# A nanobody against a Chloroflexota dual specificity phosphatase

The target was a dual specificity protein phosphatase family protein from a Chloroflexota bacterium.

Target sequence: MTADWITQRLAVSGYPSSKTDFGQFDAIINVDKYTPYKTDTYTEHLPLLDGPGNPPEEVAIVVRRIDHLTAKGRLLVHCASGVSRSPFVIALYFTWRYGLFWDDALGLVAKRRTRALNIDRGLLEQTEQVLAALANGRR

Starting nanobody, numbered sequentially along the chain: EVQLVESGGGQVETGGSLRLSCQASGSNFIDYAYAWFRQRPGKEREFVATIVELIDYITYGSSVKGRFTISRDNAKSTVYLQMNSLKPEDTAVYYCYAVYKGRESWGQGTQVTVSS

Backbone model:
């Protein structure tokens, strides 16, 4: 599956495959339950539900890892289809890191993703709780 | 933390142009996202434009799109707002704004007055 570059250092996709060029990434964050591929690329497995019920602090951890890993190199963030969980955490990252209004952060990801986003309503309902957790947890 | 100082405000005729500058100091200039906000008389502070270098992102408020241009000069640690086709409703105090991981900084503002 071809990754979509949202910035020069941050890409989004669904599941990688054995045909994926992992050399284009310095790190991977996998926010899906499964890892149906093998790679030597450094990977952090930080599973999230595609729906309500993620502790806001667990989602905030993913956002902070995006920040840390994109400071070091080129990062892939993926879920199963690349249209819900991974776009959601990337939009949160833009809002928290750069102060984009939430709708603009979503719009940026949607514009640069070649597939239409379909972010779960239960995830979207957690947006403010996660942003609050980010504000309390890091300076 | 970054300190922001705006300049370039003043009085200008309807249809005229003005360029605001925002000098940033005490920061790693390129890591911050920068924006301009304005506060019109009797109104809440409102968004004008943002520039985020690291993600190649620029956007504008609907009332200024096509007339205003935000830009930055990394060598001078300066953010600019070029304002063209000015209207009386653009009269406001314009504020430079910077953010980094939820940490916000505001300038003191510069007055722009657009006369009829």
């Amino acid at each position: 599956m071809t990754a979509d570059w949202i910035t020069q250092r941050l890409a989004v996709s669904g599941y990688p495959s054995s045909k994926t060029d992992f050399g284009q990434f310095d790190a991977i964050i996998n926010v899906d339950k499964y890892t149906p591929y093998k790679t030597d690329t450094y990977t952090e497995h930080l599973p999230l539900l595609d729906g309500p019920g993620n502790p806001p602090e667990e989602v905030a951890i993913v956002v902070r890892r995006i920040d840390h890993l994109t400071a070091k190199g080129r990062l892939l963030v993926h879920c199963a289809s690349g249209v819900s969980r991974s776009p959601f955490v990337i939009a949160l990252y833009f809002t928290w890191r750069y102060g984009l209004f939430w709708d603009d952060a979503l719009g940026l990801v949607a514009k640069r993703r070649t597939r239409a986003l379909n972010i779960d309503r239960g995830l979207l309902e957690q947006t403010e709780q996660v942003l609050a957790a980010l504000a309390n947890g890091r300076r | 933390e970054v300190q922001l100082v705006e300049s370039g405000g003043g009085q200008v005729e309807t249809g005229g142009s003005l360029r605001l500058s925002c000098q940033a100091s005490g920061s790693n200039f390129i890591d911050y996202a920068y924006a301009w906000f304005r506060q019109r008389p009797g109104k809440e502070r409102e968004f004008v434009a943002t520039i985020v270098e690291l993600i190649d992102y620029i956007t504008y408020g609907s009332s200024v799109k096509g007339r205003f241009t935000i830009s930055r000069d990394n060598a001078k640690s300066t953010v600019y707002l070029q304002m063209n086709s000015l209207k009386p409703e653009d009269t406001a105090v314009y504020y430079c704004y910077a953010v980094y991981k939820g940490r916000e900084s505001w300038g003191q503002g510069t007055q722009v007055t657009v006369s009829s």

All structures here were computed, so every effect on binding is a prediction rather than a measurement.

## CDR3 beside target Arg97

Changing the nanobody's lysine 101 to arginine, in CDR3, was predicted to be beneficial. Both residues formed a salt bridge with target Asp67, lay against Trp96 and made a backbone hydrogen bond with Arg97. Arginine added packing on Asp67 but lost it on Arg97, whose like charge sat nearby, so the contacts did not clearly explain the gain. This mutant became the current lead.

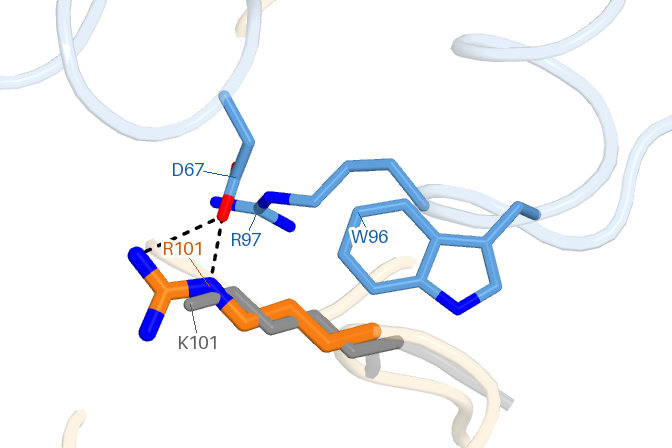
Lysine 101 to arginine near target Asp67, Trp96 and Arg97, with the old side chain gray, the new one orange and target residues blue. The close-ups each come from a single predicted structure, whose polar contacts are dashed; the text goes by what most predictions agree on, which may be fewer bonds.

Next door, tyrosine 100 to valine was also predicted to be beneficial. The tyrosine had rested against target Arg97, whereas valine only grazed it, and binder Asp31 gained a salt bridge to that arginine. Removing the bulky ring may have eased crowding around Arg97. Valine was carried forward.

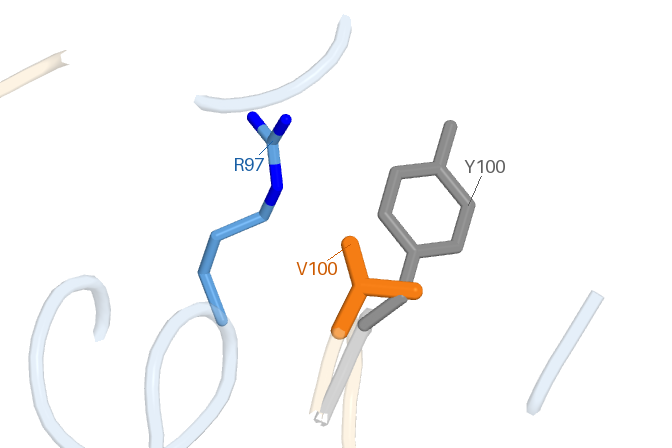
Tyrosine 100 to valine, beside target Arg97.

## CDR1 and CDR2 around target Tyr98

In CDR2, the predicted effect of isoleucine 55 to alanine was neutral. Alanine gave up contacts with target Thr7, Phe94 and Tyr98 but preserved the backbone hydrogen bond to Arg112, suggesting that the side chain contributed less than its contacts implied. The current lead kept isoleucine.

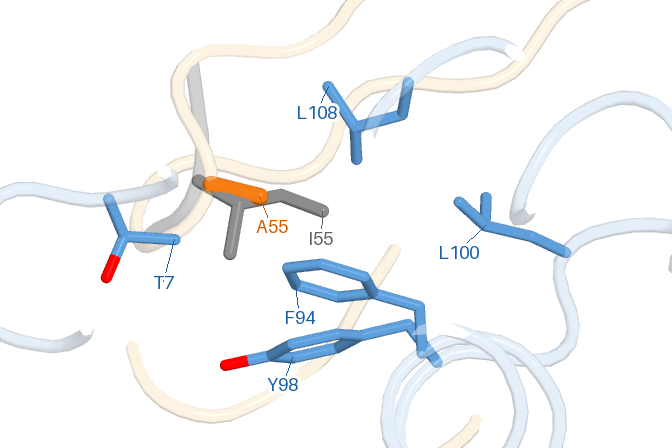
Isoleucine 55 to alanine, with target Thr7, Phe94, Tyr98, Leu100 and Leu108.

Alanine 33 to methionine, in CDR1, was predicted to be strongly deleterious. Either residue touched target Tyr98, but with methionine present, binder Val99 lost its own contact with that ring. The longer side chain probably overfilled a tight space, and alanine stayed.

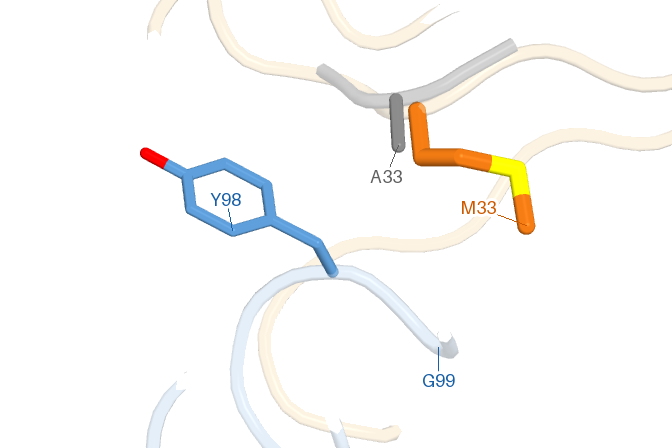
Alanine 33 to methionine, next to target Tyr98 and Gly99.

## CDR3 and the surface around target Trp96

For glycine 102 to methionine in CDR3, the prediction was beneficial. Glycine had offered only a backbone hydrogen bond to target Trp96. Methionine kept it and packed against Trp96, Leu131 and Ala135, although binder Arg101 lost its packing on Asp67. A flexible, nonpolar side chain seemed well suited to covering this hydrophobic patch, and the mutant became the current lead.

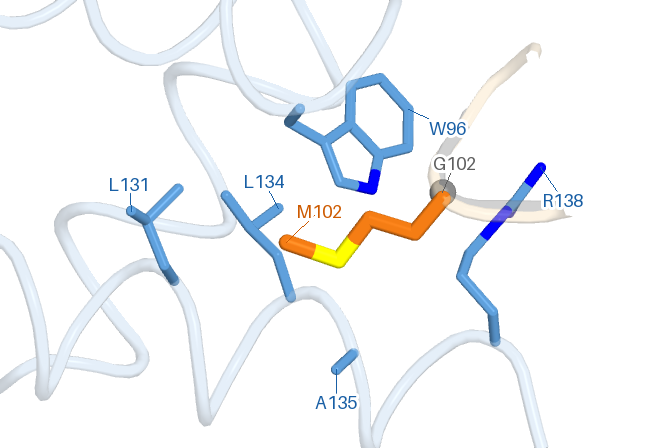
Glycine 102 to methionine, with target Trp96, Leu131, Leu134, Ala135 and Arg138.

Replacing that methionine 102 with glutamate was predicted to be deleterious. Glutamate retained the backbone bond, still touched target Trp96 and Ala135, and gained a salt bridge with Arg138, but no longer reached Leu131. The ion pair apparently could not repay the cost of placing a charge on a nonpolar surface. Methionine was retained.

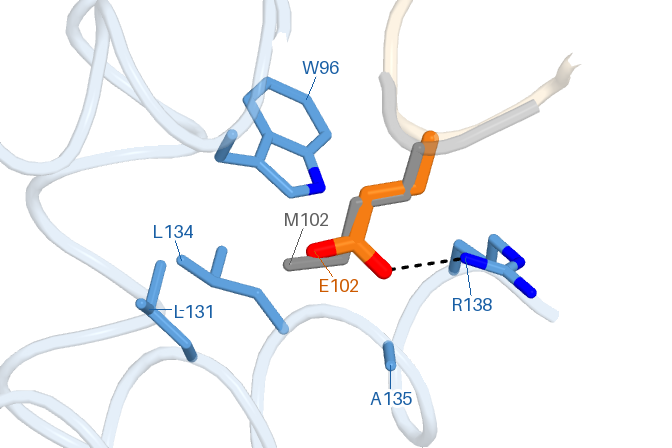
Methionine 102 to glutamate, with target Trp96, Leu131, Leu134, Ala135 and Arg138.

## CDR2 near target Arg112 and CDR3 near Arg97

A strongly deleterious effect was predicted for tyrosine 57 to arginine in CDR2. Tyrosine had lain across target Leu100 and Leu108, while arginine touched only Leu108. Binder Ile55 also lost a contact it had by then made with Leu100, and both Ile55 and Asp56 lost their backbone hydrogen bonds to target Arg112. Binder Asp31 gained one to Arg97. Exchanging a ring for a positive charge likely unseated CDR2, and the change was dropped.

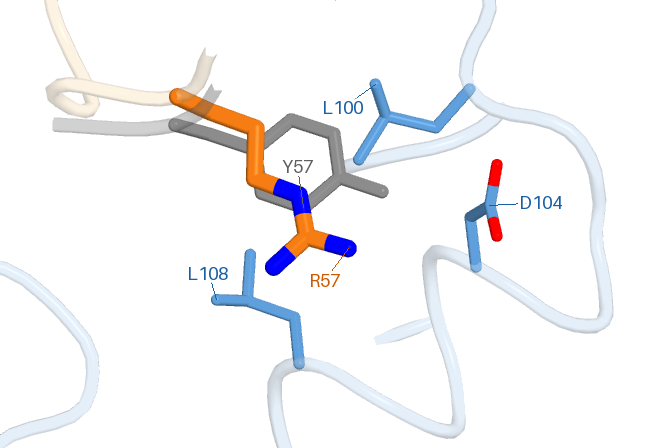
Tyrosine 57 to arginine, with target Leu100, Asp104 and Leu108.

Returning arginine 101 to lysine was predicted to be neutral. Lysine kept the salt bridge with target Asp67 and the contact with Trp96, and added packing on Arg97, while binder Asp31 lost its bridge to Arg97. Arginine's earlier advantage thus seemed to depend on the surrounding sequence, but it remained in the current lead.

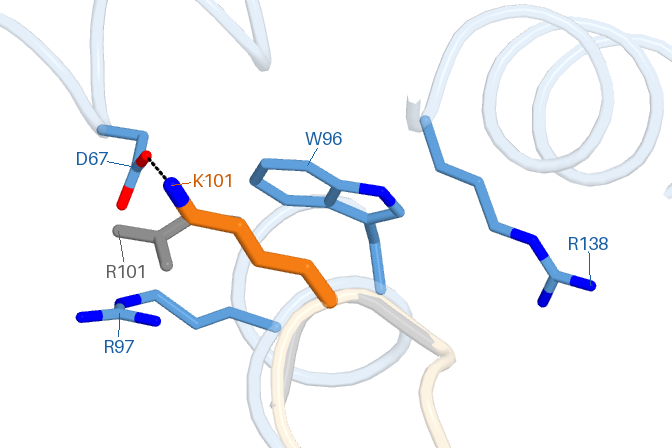
Arginine 101 to lysine, with target Asp67, Trp96, Arg97 and Arg138.

Aspartate 56 to tyrosine, in CDR2, came out neutral in the prediction and was not adopted. The backbone hydrogen bond to target Arg112 survived, and the ring added a contact with Gln8. Elsewhere, binder Arg101 gained a backbone bond with target Trp96 and binder Ile55 lost touch with Leu100. These exchanges may have been minor or canceled out.

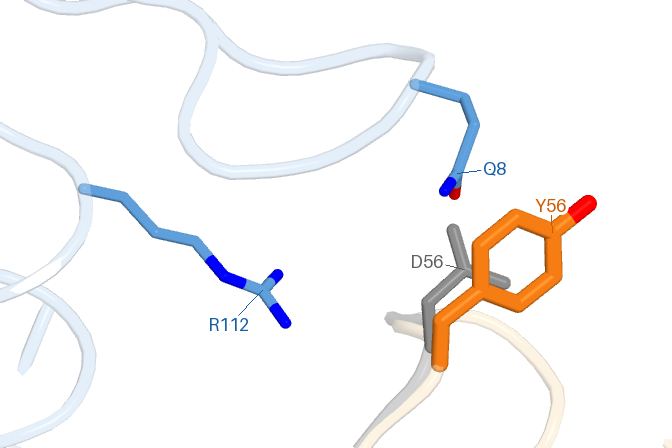
Aspartate 56 to tyrosine, near target Gln8 and Arg112.

Valine 100 to isoleucine was likewise predicted to be neutral, so valine stayed. In the current lead, valine now packed against target Arg97, and isoleucine did the same. Binder Asp31 lost its salt bridge at no evident cost, which argued against that bridge alone explaining valine's earlier gain over tyrosine.

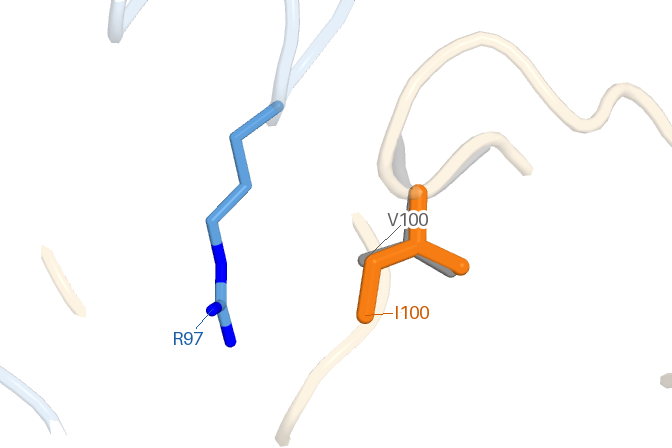
Valine 100 to isoleucine, beside target Arg97.

With aspartate 56 to glutamine, predicted binding was essentially unchanged, and aspartate was kept. Both residues made the same backbone hydrogen bond to target Arg112. Since tyrosine had also been tolerated, this position appeared to work through its main chain, without needing a negative charge.

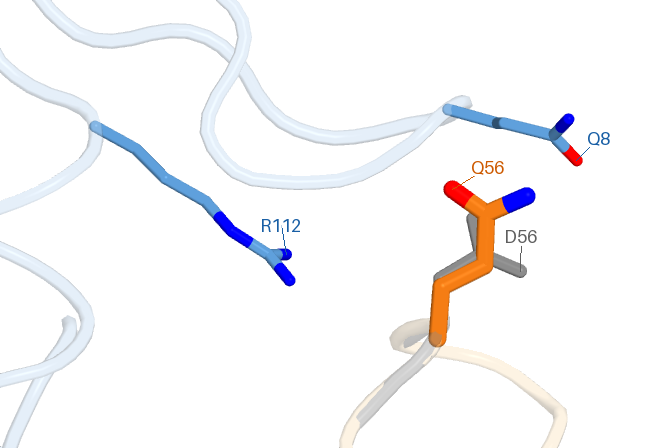
Aspartate 56 to glutamine, near target Gln8 and Arg112.

Tyrosine 57 to phenylalanine was predicted to be neutral. Phenylalanine covered target Leu100 and Leu108 as tyrosine had, and also touched Asp104. Read alongside the arginine mutant, this suggested that the nonpolar ring mattered and the hydroxyl did not. The current lead kept tyrosine.

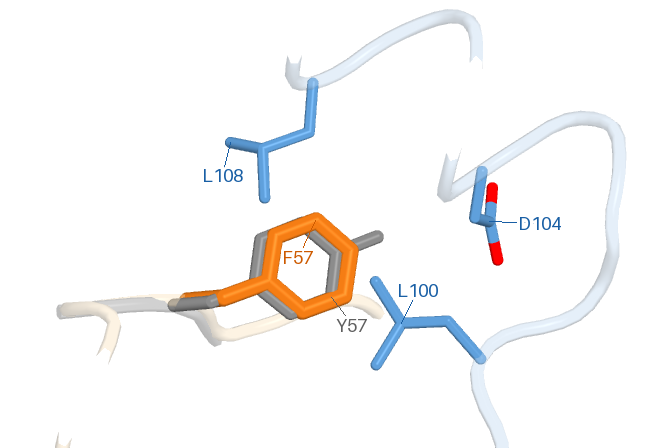
Tyrosine 57 to phenylalanine, with target Leu100, Asp104 and Leu108.

Also in CDR2, leucine 54 to serine had a neutral predicted effect and was not carried forward. Serine replaced packing against target Tyr98 with a hydrogen bond to it, plausibly an even trade, since tyrosine can accept either kind of partner. Binder Arg101 again gained a backbone bond with target Trp96, and binder Ile55 lost its Leu100 contact.

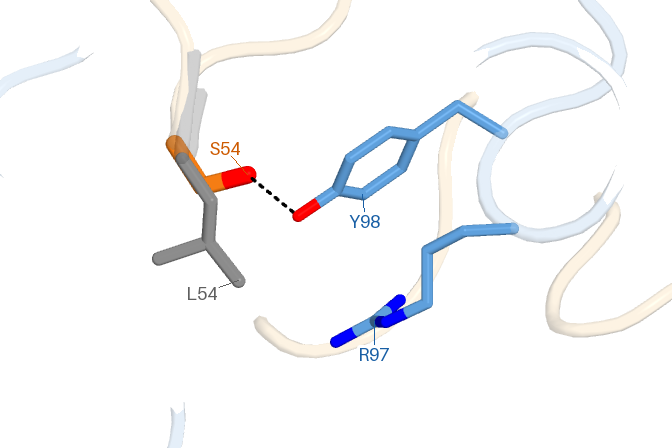
Leucine 54 to serine, with target Arg97 and Tyr98.

## Target Asp67 and Arg97

Arginine 101 to tryptophan was predicted to be deleterious. Tryptophan packed against target Asp67, Trp96 and Arg97 and made backbone bonds with the latter two, while binder Asp31 gained a backbone bond to Arg97. However, the salt bridge to Asp67 gave way to a hydrogen bond. The extra contacts apparently could not replace the charge pairing, so arginine stayed.

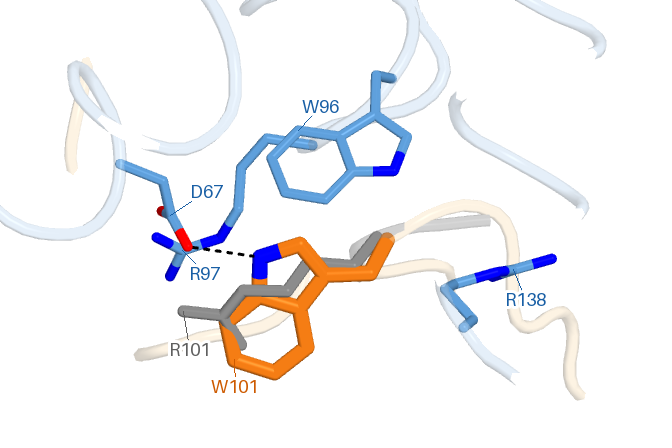
Arginine 101 to tryptophan, with target Asp67, Trp96, Arg97 and Arg138.

In CDR1, aspartate 31 to glutamate was predicted to be neutral. Both acids formed a salt bridge with target Arg97, whose flexible side chain could presumably accommodate either length. The current lead was unchanged.

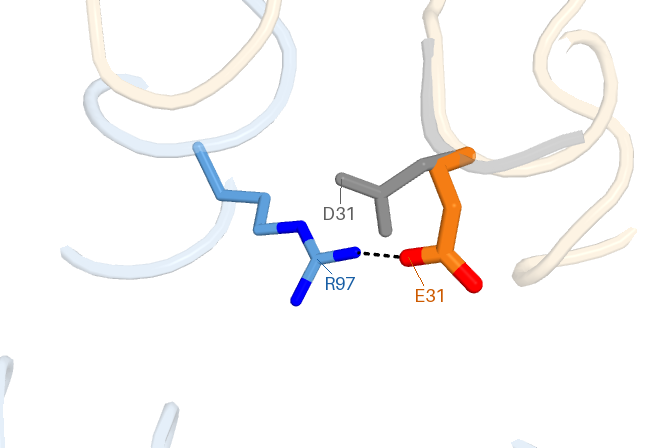
Aspartate 31 to glutamate, beside target Arg97.

The prediction for arginine 101 to glycine was strongly deleterious. Glycine kept the backbone bond with target Arg97 but lost the Asp67 salt bridge and the Trp96 contact. Binder Met102 lost both its backbone bond and its packing with Trp96, and binder Asp31 lost its salt bridge. The side chain at 101 therefore seemed to help hold its neighbors in place, and arginine was retained.

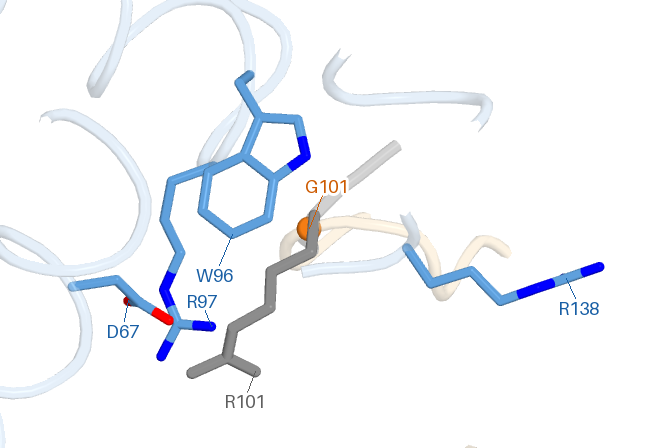
Arginine 101 to glycine, with target Asp67, Trp96, Arg97 and Arg138.

## The interface as a whole

The best design carried three changes, all in CDR3: lysine 101 to arginine, tyrosine 100 to valine and glycine 102 to methionine. It was predicted to bind far better than the starting nanobody, with a confidently modeled interface.

Final sequence: EVQLVESGGGQVETGGSLRLSCQASGSNFIDYAYAWFRQRPGKEREFVATIVELIDYITYGSSVKGRFTISRDNAKSTVYLQMNSLKPEDTAVYYCYAVVRMRESWGQGTQVTVSS

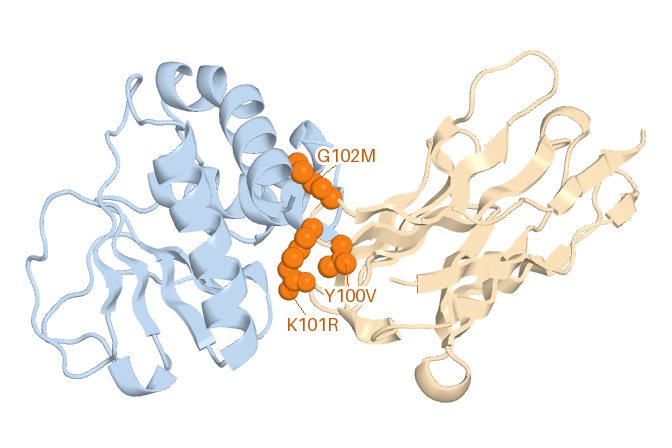
The final complex, with the target pale blue, the binder pale orange and side chains that differ from the start as orange spheres.

In CDR3, the predictions favored a long, positive side chain at 101 to pair with target Asp67, and a nonpolar one at 102 to cover target Trp96, Leu131 and Ala135. Backbone hydrogen bonds from these two positions to target Arg97 and Trp96 accompanied that arrangement. At 100, a branched aliphatic residue was preferred to tyrosine.

Outside CDR3, they favored a small residue at 33 against target Tyr98 and an aromatic ring at 57 over target Leu100 and Leu108, with the backbone of binder residues 55 and 56 bonded to target Arg112. Binder positions 31, 54, 55 and 56 tolerated the substitutions tried. Binder Phe47, Val52 and Val99 also touched the target but were never varied.

The changes to avoid, according to the predictions, were added bulk at 33, a positive charge at 57, a negative charge in place of methionine at 102, and loss of the positive side chain at 101, above all to glycine.